Mutating a nanobody against a bacterial DUF1893 domain-containing protein

The target was a bacterial DUF1893 domain-containing protein: MEATFEVYLNDRLIFYSNGKWLHPLFDFEEFLLKENLDPATLFVKDKIVGKAAALLLVKFDIRHVHAGVLSEPGKRVMEDYNVSFSFDRLVKRISCKTEELLVLIDDLDEAYLMLKERAHR

The starting nanobody, numbered sequentially rather than by an antibody scheme, was: QVQLVESGGSLVQPGGSLRLSCAASGRISSNLLMGWFRQAPGKEREFVAAIVVELGLTNYADSAKGRFTLSRDNTKNTVYLQMNSLKPDDTAVYYCAARNGNSALLDEDSADYWGQGTQVTVSS

Structure prediction before any mutation:
Amino acid sequence: MEATFEVYLNDRLIFYSNGKWLHPLFDFEEFLLKENLDPATLFVKDKIVGKAAALLLVKFDIRHVHAGVLSEPGKRVMEDYNVSFSFDRLVKRISCKTEELLVLIDDLDEAYLMLKERAHR
Amino acid sequence: QVQLVESGGSLVQPGGSLRLSCAASGRISSNLLMGWFRQAPGKEREFVAAIVVELGLTNYADSAKGRFTLSRDNTKNTVYLQMNSLKPDDTAVYYCAARNGNSALLDEDSADYWGQGTQVTVSS
Repeated sequence: MEATFEVYLNDRLIFYSNGKWLHPLFDFEEFLLKENLDPATLFVKDKIVGKAAALLLVKFDIRHVHAGVLSEPGKRVMEDYNVSFSFDRLVKRISCKTEELLVLIDDLDEAYLMLKERAHR
Repeated sequence: QVQLVESGGSLVQPGGSLRLSCAASGRISSNLLMGWFRQAPGKEREFVAAIVVELGLTNYADSAKGRFTLSRDNTKNTVYLQMNSLKPDDTAVYYCAARNGNSALLDEDSADYWGQGTQVTVSS
């Protein structure tokens, strides 16, 4: 994995980011809107996937994910939405404010709007 | 806001080699995608190769694989196209192109910046 966030189509890299926190995911959303690709055909590799990243990936209709580090709340999201996923390490939670803020938020649209506002996006 | 300057185009015999360079200047993001297109007389401009400058990852058109190598200068936003085993049908104007952003896809409609072009002529 060359960057912290990478997206592949048929084993070819099509999008990448070394941006911090959730900014790569919002940049990826902009890419998806511009490129007219079917998100279900894409493979996402992300170094760290917590609940926030998982909810955003589900919101974007991503169906295939590999996580370097996956949190248990993130795993639950991907299981609940039947995402095909793998990981190198599983942890109880990601140590960040968004993991705390999302403890009681499971609705995709509610999470998306809260996260987007918090990222100033 | 980004300027691209190509150099290195020349006349060369079949089987010869050339190295093209493209220097990017201006407001350059760390995630710049740079590459080369070419346009032969009477033909549409076609993709040759691209490099994700930050990562050094390359993608080649089928016509370039095995003969052309795209590389970067580690210290600046300059890329090089090493062209070996040149054939007459490689004759074209070679254009440097760039895209700011996080994309690893470079096509003619997605390129943000274009150079003026440099002529490569391969003739016997």

All structures and binding changes described here were predicted by computation, and none was observed in an experiment.

The first variant carried Leu55Phe in CDR2 of the nanobody, where the leucine lay against the target's Glu2 and Tyr16. With Leu55Phe in place, predicted binding was about the same as for the starting design. The complex could not be modelled with confidence, so what the ring touched was unknown. The starting design remained the parent sequence, the one on which further mutations were made.

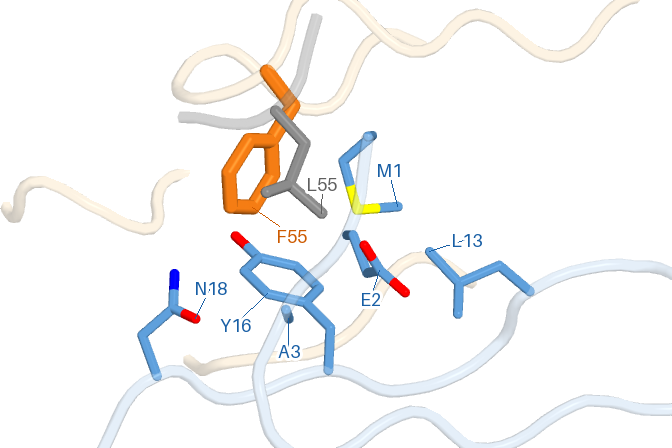
Leu55Phe is shown with the old side chain in gray, the new one in orange, and target residues including Glu2, Tyr16 and Asn18 in blue. Only one of the repeated predictions is pictured each time, with dashes for its possible hydrogen bonds; only those that persist from model to model count as bonds in the text.

The second variant combined Arg99Tyr and Asn102Asp in CDR3. Arg99 formed a salt bridge with Glu35 on a target helix, while Asn102 rested on target Phe15 and shared a backbone hydrogen bond with target Tyr16. When the pair was tried, binding dropped, according to the model, and the parent sequence was kept. No reliable structure emerged. Removing a positive charge and adding a negative one may have suited this acidic part of the target poorly, but the two effects could not be separated.

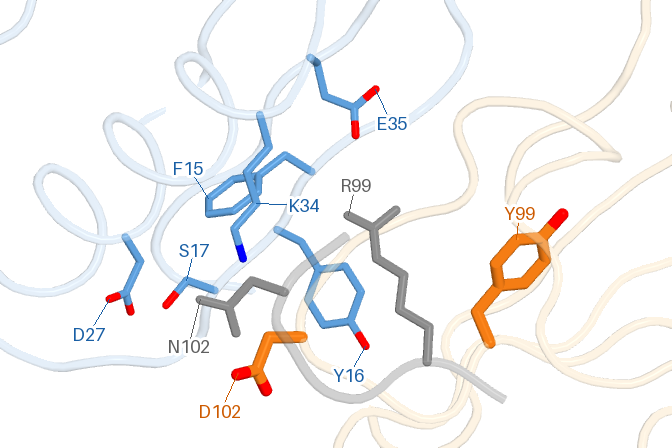
Arg99Tyr and Asn102Asp are shown with target Phe15, Tyr16, Asp27 and Glu35.

Next came Leu32Arg in CDR1 with Leu105Ile in CDR3. Leu32 had no lasting contact with the target, whereas Leu105 sat against Ile14 on a target strand and Phe31 on a target helix. The double change helped predicted binding, and this variant became the parent sequence. Arg32 only grazed target Tyr16, Ile105 kept the leucine's partners, and the nanobody's Glu54 now leaned on Tyr16. Isoleucine branches closer to the backbone and may have fitted the hydrophobic patch better, although neither mutation was tested alone.

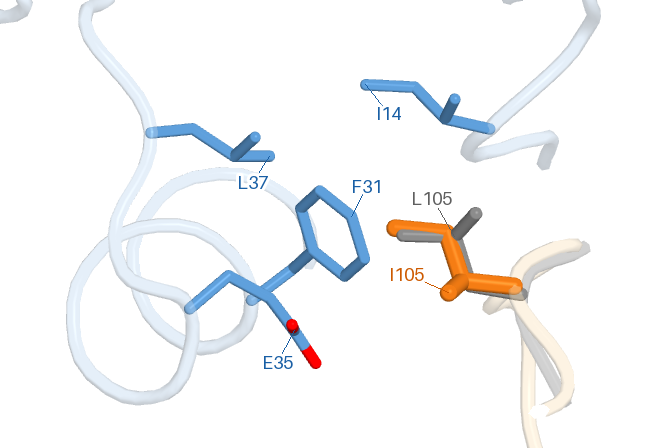
Leu105Ile is shown with target Ile14, Phe31, Glu35 and Leu37.

Asn59Lys altered a CDR2 residue that lay against target Arg12. The mutation likely left complex formation unaffected in the model, and it was not kept. The lysine put its positive charge near that of Arg12. Both side chains are long and flexible, which may have let them ease the repulsion.

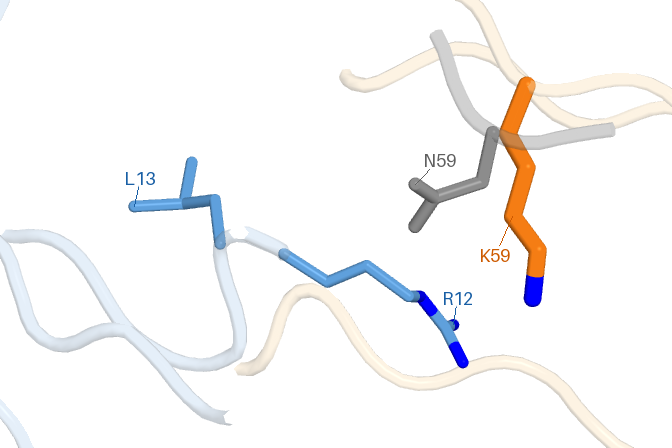
Asn59Lys is shown with target Arg12 and Leu13.

Ser103Trp replaced a CDR3 serine that touched the ring of target Phe31. With the tryptophan in place, predicted binding was far weaker than for the parent sequence, and the variant was set aside. The model found no dependable arrangement of the two proteins. A plausible reading was that the space beside the target helix admitted a serine but not a bulky indole.

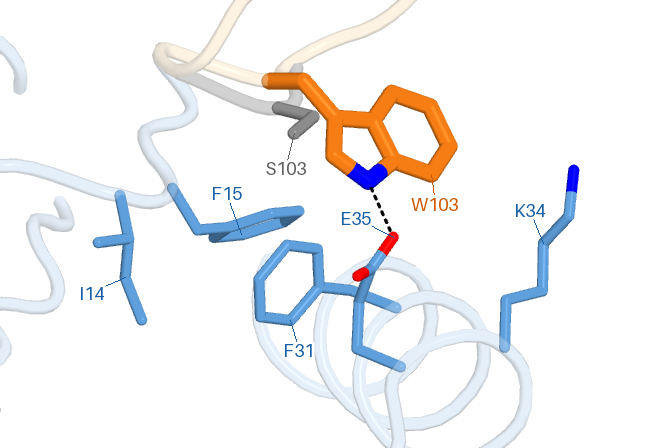
Ser103Trp is shown with target Phe15, Phe31, Lys34 and Glu35.

Asn102Ile changed the neighbouring residue, which lay against target Phe15 and Tyr16 and paired with the backbone of Tyr16. When this was tried, modelled binding fell steeply, so the asparagine stayed. There was no trustworthy structure to inspect. Isoleucine can make the same backbone hydrogen bond in principle, so the loss suggested that the shape or polarity of the asparagine side chain mattered too.

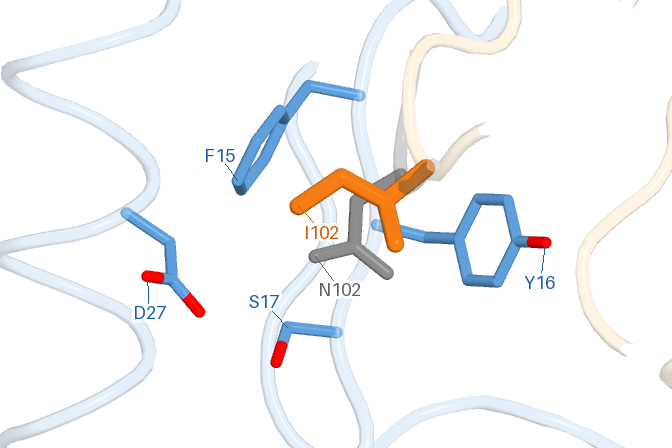
Asn102Ile is shown with target Phe15, Tyr16, Ser17 and Asp27.

The seventh variant paired Arg32Phe in CDR1 with Asn100Gln in CDR3. Arg32 had only brushed target Tyr16, and Asn100 had no consistent partner on the target. The change helped predicted binding, and both mutations entered the parent sequence. The new side chains touched the target no more than the old ones had, but the interface shifted around them. The nanobody's Leu57 now met target Leu13, its Asn59 hydrogen-bonded to the Leu13 backbone, and the backbone of its Gly101 hydrogen-bonded to target Tyr16. Meanwhile its Glu54 left Tyr16, and its Arg99 lost the salt bridge to target Glu35. The benefit probably came from a resettling of the loops, which either mutation or both could have caused.

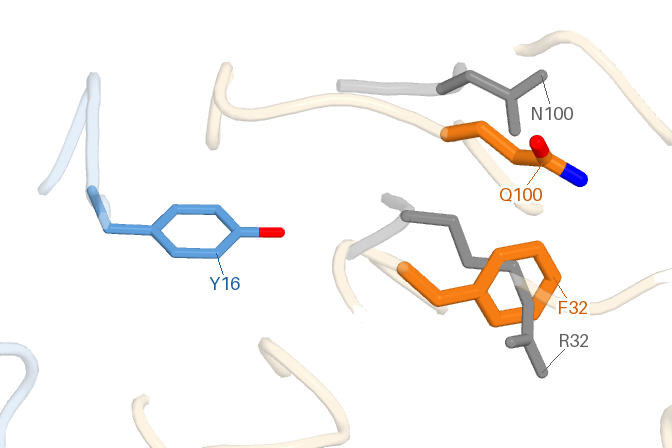
Arg32Phe and Asn100Gln are shown with target Tyr16.

Leu55His changed a CDR2 leucine that by now touched the target's Met1, Glu2, Ala3 and Tyr16. The mutation was predicted to leave complex formation essentially unaffected, and it was not carried forward. The histidine lay against target Met1, Glu2, Ala3 and Asn18, with hydrogen bonds to Asn18 and the Met1 backbone, and the nanobody's Leu57 reached target Glu6. However, position 55 no longer touched Tyr16. That loss, together with the cost of stripping water from a polar ring, may have cancelled the gains.

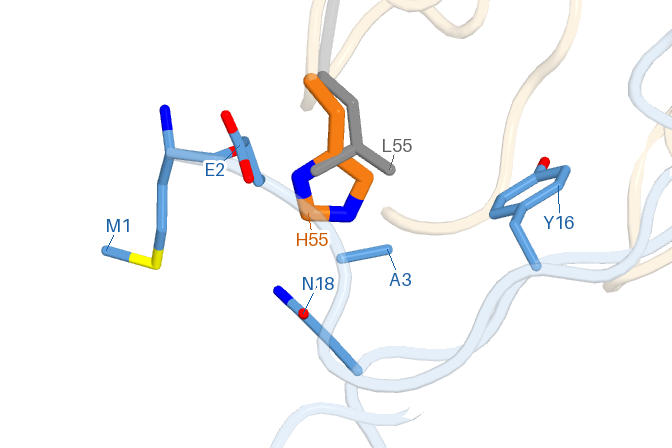
Leu55His is shown with target Met1, Glu2, Ala3, Tyr16 and Asn18.

Leu57Phe in CDR2 was combined with Ile105Gln in CDR3. Leu57 rested on target Leu13, and Ile105 on target Ile14 and Phe31. With both mutations in place, computed binding was weaker than for the parent sequence, which was retained. Phe57 still met Leu13, but Gln105 kept only Ile14, and the hydrogen bonds from the nanobody's Asn59 and Gly101 disappeared. A polar amide was probably a poor match for the hydrophobic patch, though the larger residue at position 57 could also have contributed.

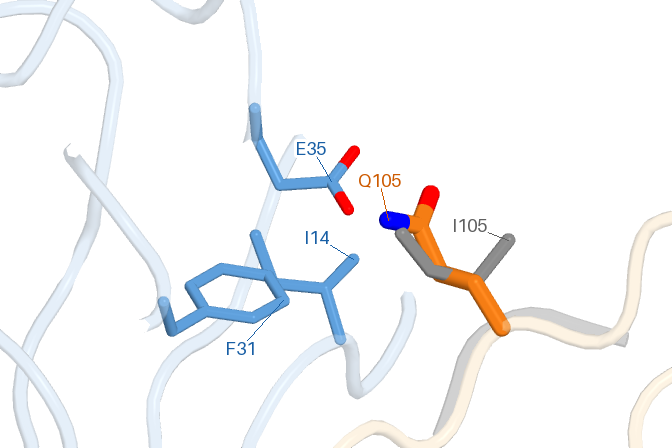
Ile105Gln is shown with target Ile14, Phe31 and Glu35.

The tenth variant introduced Leu55Phe into the current parent sequence, where the leucine contacted target Met1, Glu2, Ala3 and Tyr16. Binding rose, according to the model, and the mutation was adopted. The phenylalanine kept all those partners and added target Asn18. Unlike histidine, it reached Asn18 without giving up Tyr16, which may explain the gain. The same mutation had been neutral in the starting design, so its value apparently depended on the mutations acquired since.

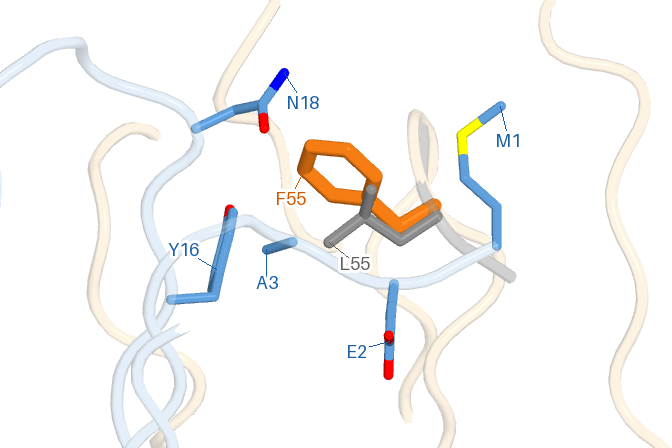
Leu55Phe is shown with target Met1, Glu2, Ala3, Tyr16 and Asn18.

Phe55Met was then tested with Gly101Arg in CDR3. Phe55 spanned the target's N-terminal residues, Tyr16 and Asn18, while the Gly101 backbone hydrogen-bonded to Tyr16. The double change hurt predicted binding severely and was discarded. The model could not place the nanobody with any certainty. Methionine lacks a flat ring, and arginine may have crowded a loop that relied on glycine's small size and backbone freedom, but either could have been responsible.

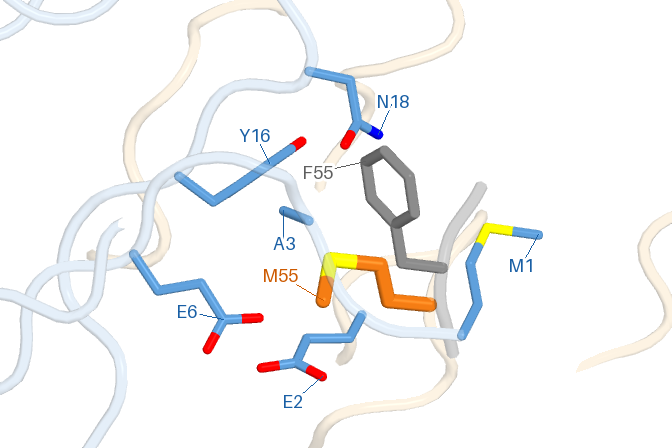
Phe55Met is shown with target Met1, Glu2, Ala3, Glu6, Tyr16 and Asn18.

Glu54Ser changed a CDR2 residue that made only glancing contact with target Met1. The mutation likely favored complex formation, by the model's estimate, and it joined the parent sequence. Ser54 touched Met1 just as lightly, and the nanobody's Asn59 now lay against target Leu13. These contacts did little to explain the gain. One possibility was that removing a negative charge helped near the target's acidic Glu2 and Glu6.

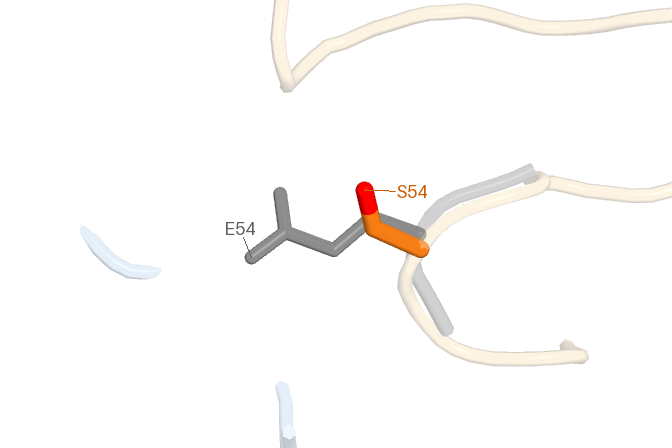
Glu54Ser is shown with no target residue close enough to be drawn.

The next variant joined Phe55Leu to Ala104Gly in CDR3. Phe55 covered target Met1, Glu2, Ala3, Tyr16 and Asn18, while Ala104 nestled against target Leu13, Ile14 and Tyr16 and paired with the Ile14 backbone. With these mutations in place, predicted binding was far weaker than for the parent sequence, and neither was kept. Leu55 touched only Met1 and Ala3. The backbone pairing of CDR3 slid along the target, so that Gly104 bonded to Tyr16, and Asn102 left Phe15 and Tyr16 to bond with Asn18. The nanobody's Ser103 gained a hydrogen bond to target Ser17, its Leu33 met Tyr16, and its Phe32 lost a backbone hydrogen bond to Tyr16. The alanine's methyl group may have been holding the loop in register, although this variant alone could not establish that.

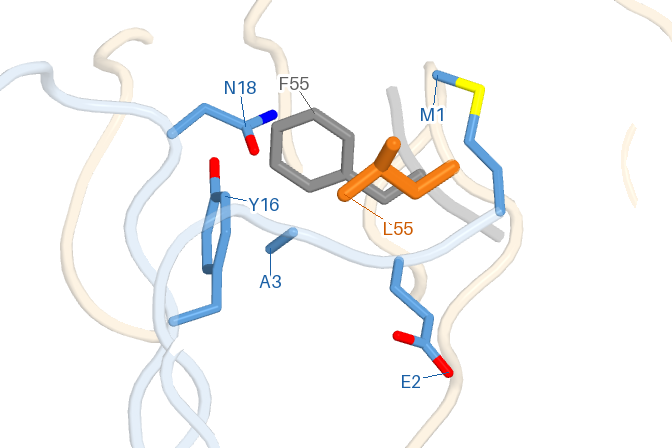
Phe55Leu is shown with target Met1, Glu2, Ala3, Tyr16 and Asn18.

Phe55Tyr was paired with Ile105Phe. Phe55 had the same partners around the target's N-terminus and Tyr16, and Ile105 now touched target Ile14, Phe31 and Glu35. When the pair was tried, modelled binding dropped sharply, and the parent sequence stood. No credible structure was available to show why. An added hydroxyl at position 55 or a large ring at position 105 might have overfilled a snug site.

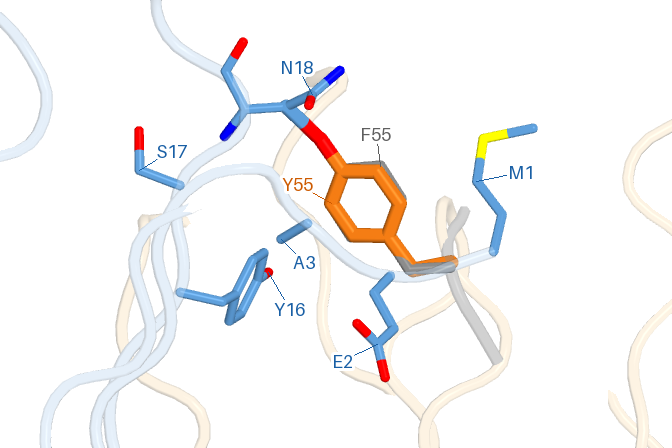
Phe55Tyr is shown with target Met1, Glu2, Ala3, Tyr16, Ser17 and Asn18.

Ser103Glu replaced the CDR3 serine that rested on target Phe31. The change hurt predicted binding greatly and was rejected. The glutamate still touched Phe31 and formed a salt bridge with target Lys34, but it also came close to the negative charge of target Glu35. The nanobody's Ile105 lost Phe31 and Glu35, and its Asn59 no longer lay against target Leu13. Repulsion may have played a part, but since uncharged tryptophan had also fared badly here, excess size was the simpler shared explanation.

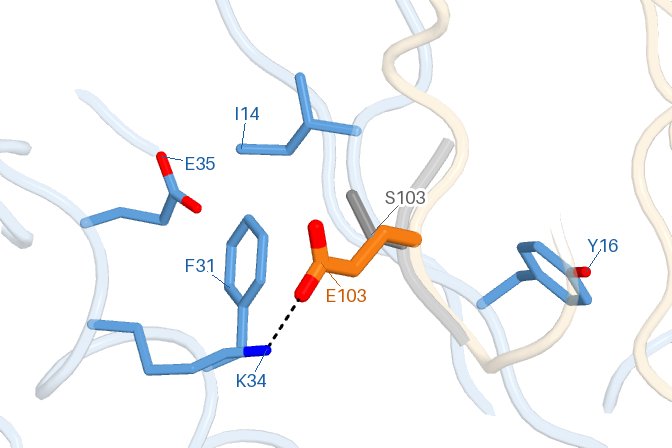
Ser103Glu is shown with target Phe31, Lys34 and Glu35.

Phe55Leu was also made alone, replacing the ring that contacted target Met1, Glu2, Ala3, Tyr16 and Asn18. The mutation was predicted to disfavor complex formation, so the phenylalanine stayed. Leucine reached only Met1 and Ala3, while the nanobody's Leu57 lost target Glu6 and its Ile105 lost target Glu35. This supported the idea that the ring's broad coverage mattered. The decline was smaller than when Ala104Gly had been included, implying that the glycine had done harm of its own in that variant.

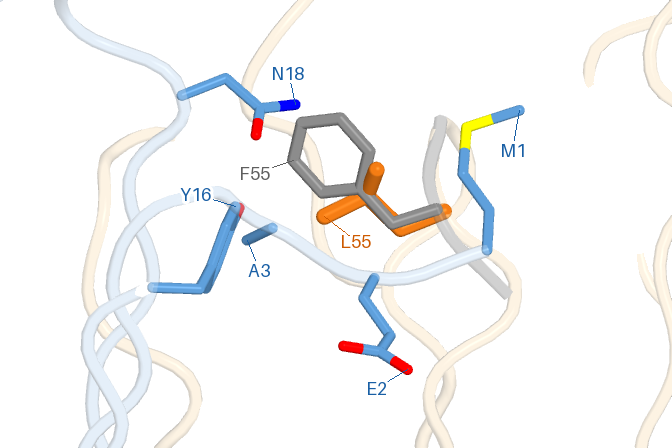
Phe55Leu is shown beside target Met1, Glu2, Ala3, Tyr16 and Asn18.

The best design overall was the twelfth variant, which differed from the start by Leu32Phe, Glu54Ser, Leu55Phe, Asn100Gln and Leu105Ile. It was predicted to bind far better than the starting nanobody, and its interface was modelled with confidence.

Its sequence was: QVQLVESGGSLVQPGGSLRLSCAASGRISSNFLMGWFRQAPGKEREFVAAIVVSFGLTNYADSAKGRFTLSRDNTKNTVYLQMNSLKPDDTAVYYCAARQGNSAILDEDSADYWGQGTQVTVSS

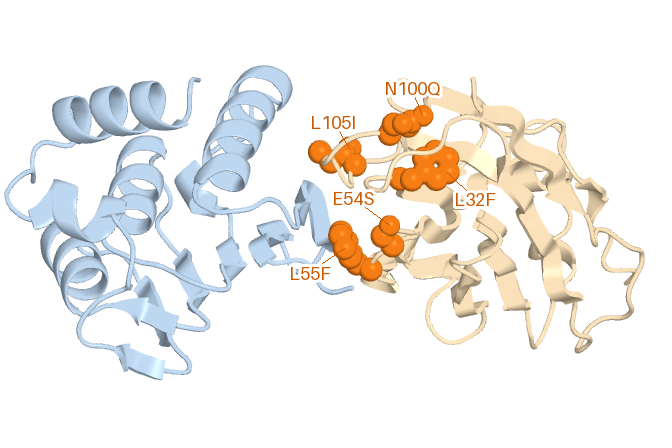
The final complex is shown with the target in pale blue, the nanobody in pale orange, and the side chains that differ from the start as orange spheres.

Taken together, the predictions favored a binder whose CDR3 paired with the target strand, backbone to backbone, through Asn102 to target Tyr16 and Ala104 to target Ile14. They favored asparagine at position 102, a small residue such as serine at 103 against target Phe31, and alanine rather than glycine at 104. At 105, a medium-sized aliphatic side chain appeared to suit target Ile14 and Phe31. In CDR2, the preferred arrangement had phenylalanine at 55 spanning the target's N-terminus, Tyr16 and Asn18, serine rather than glutamate at 54, and Leu57 and Asn59 against target Leu13. Target Tyr16 was the hub of the site, also engaging the binder's Asn31 and Val52 and the backbones of its Phe32 and Gly101.

The predictions argued against bulky or acidic residues at binder position 103, isoleucine at 102, and a return to leucine at 55. Arginine at 101, aspartate at 102, glutamine or phenylalanine at 105, and methionine or tyrosine at 55 were suspect too, though each was tested only alongside another mutation. A new salt bridge or side-chain hydrogen bond did not guarantee a predicted gain, and the favored designs combined close hydrophobic contact with an undisturbed backbone pairing.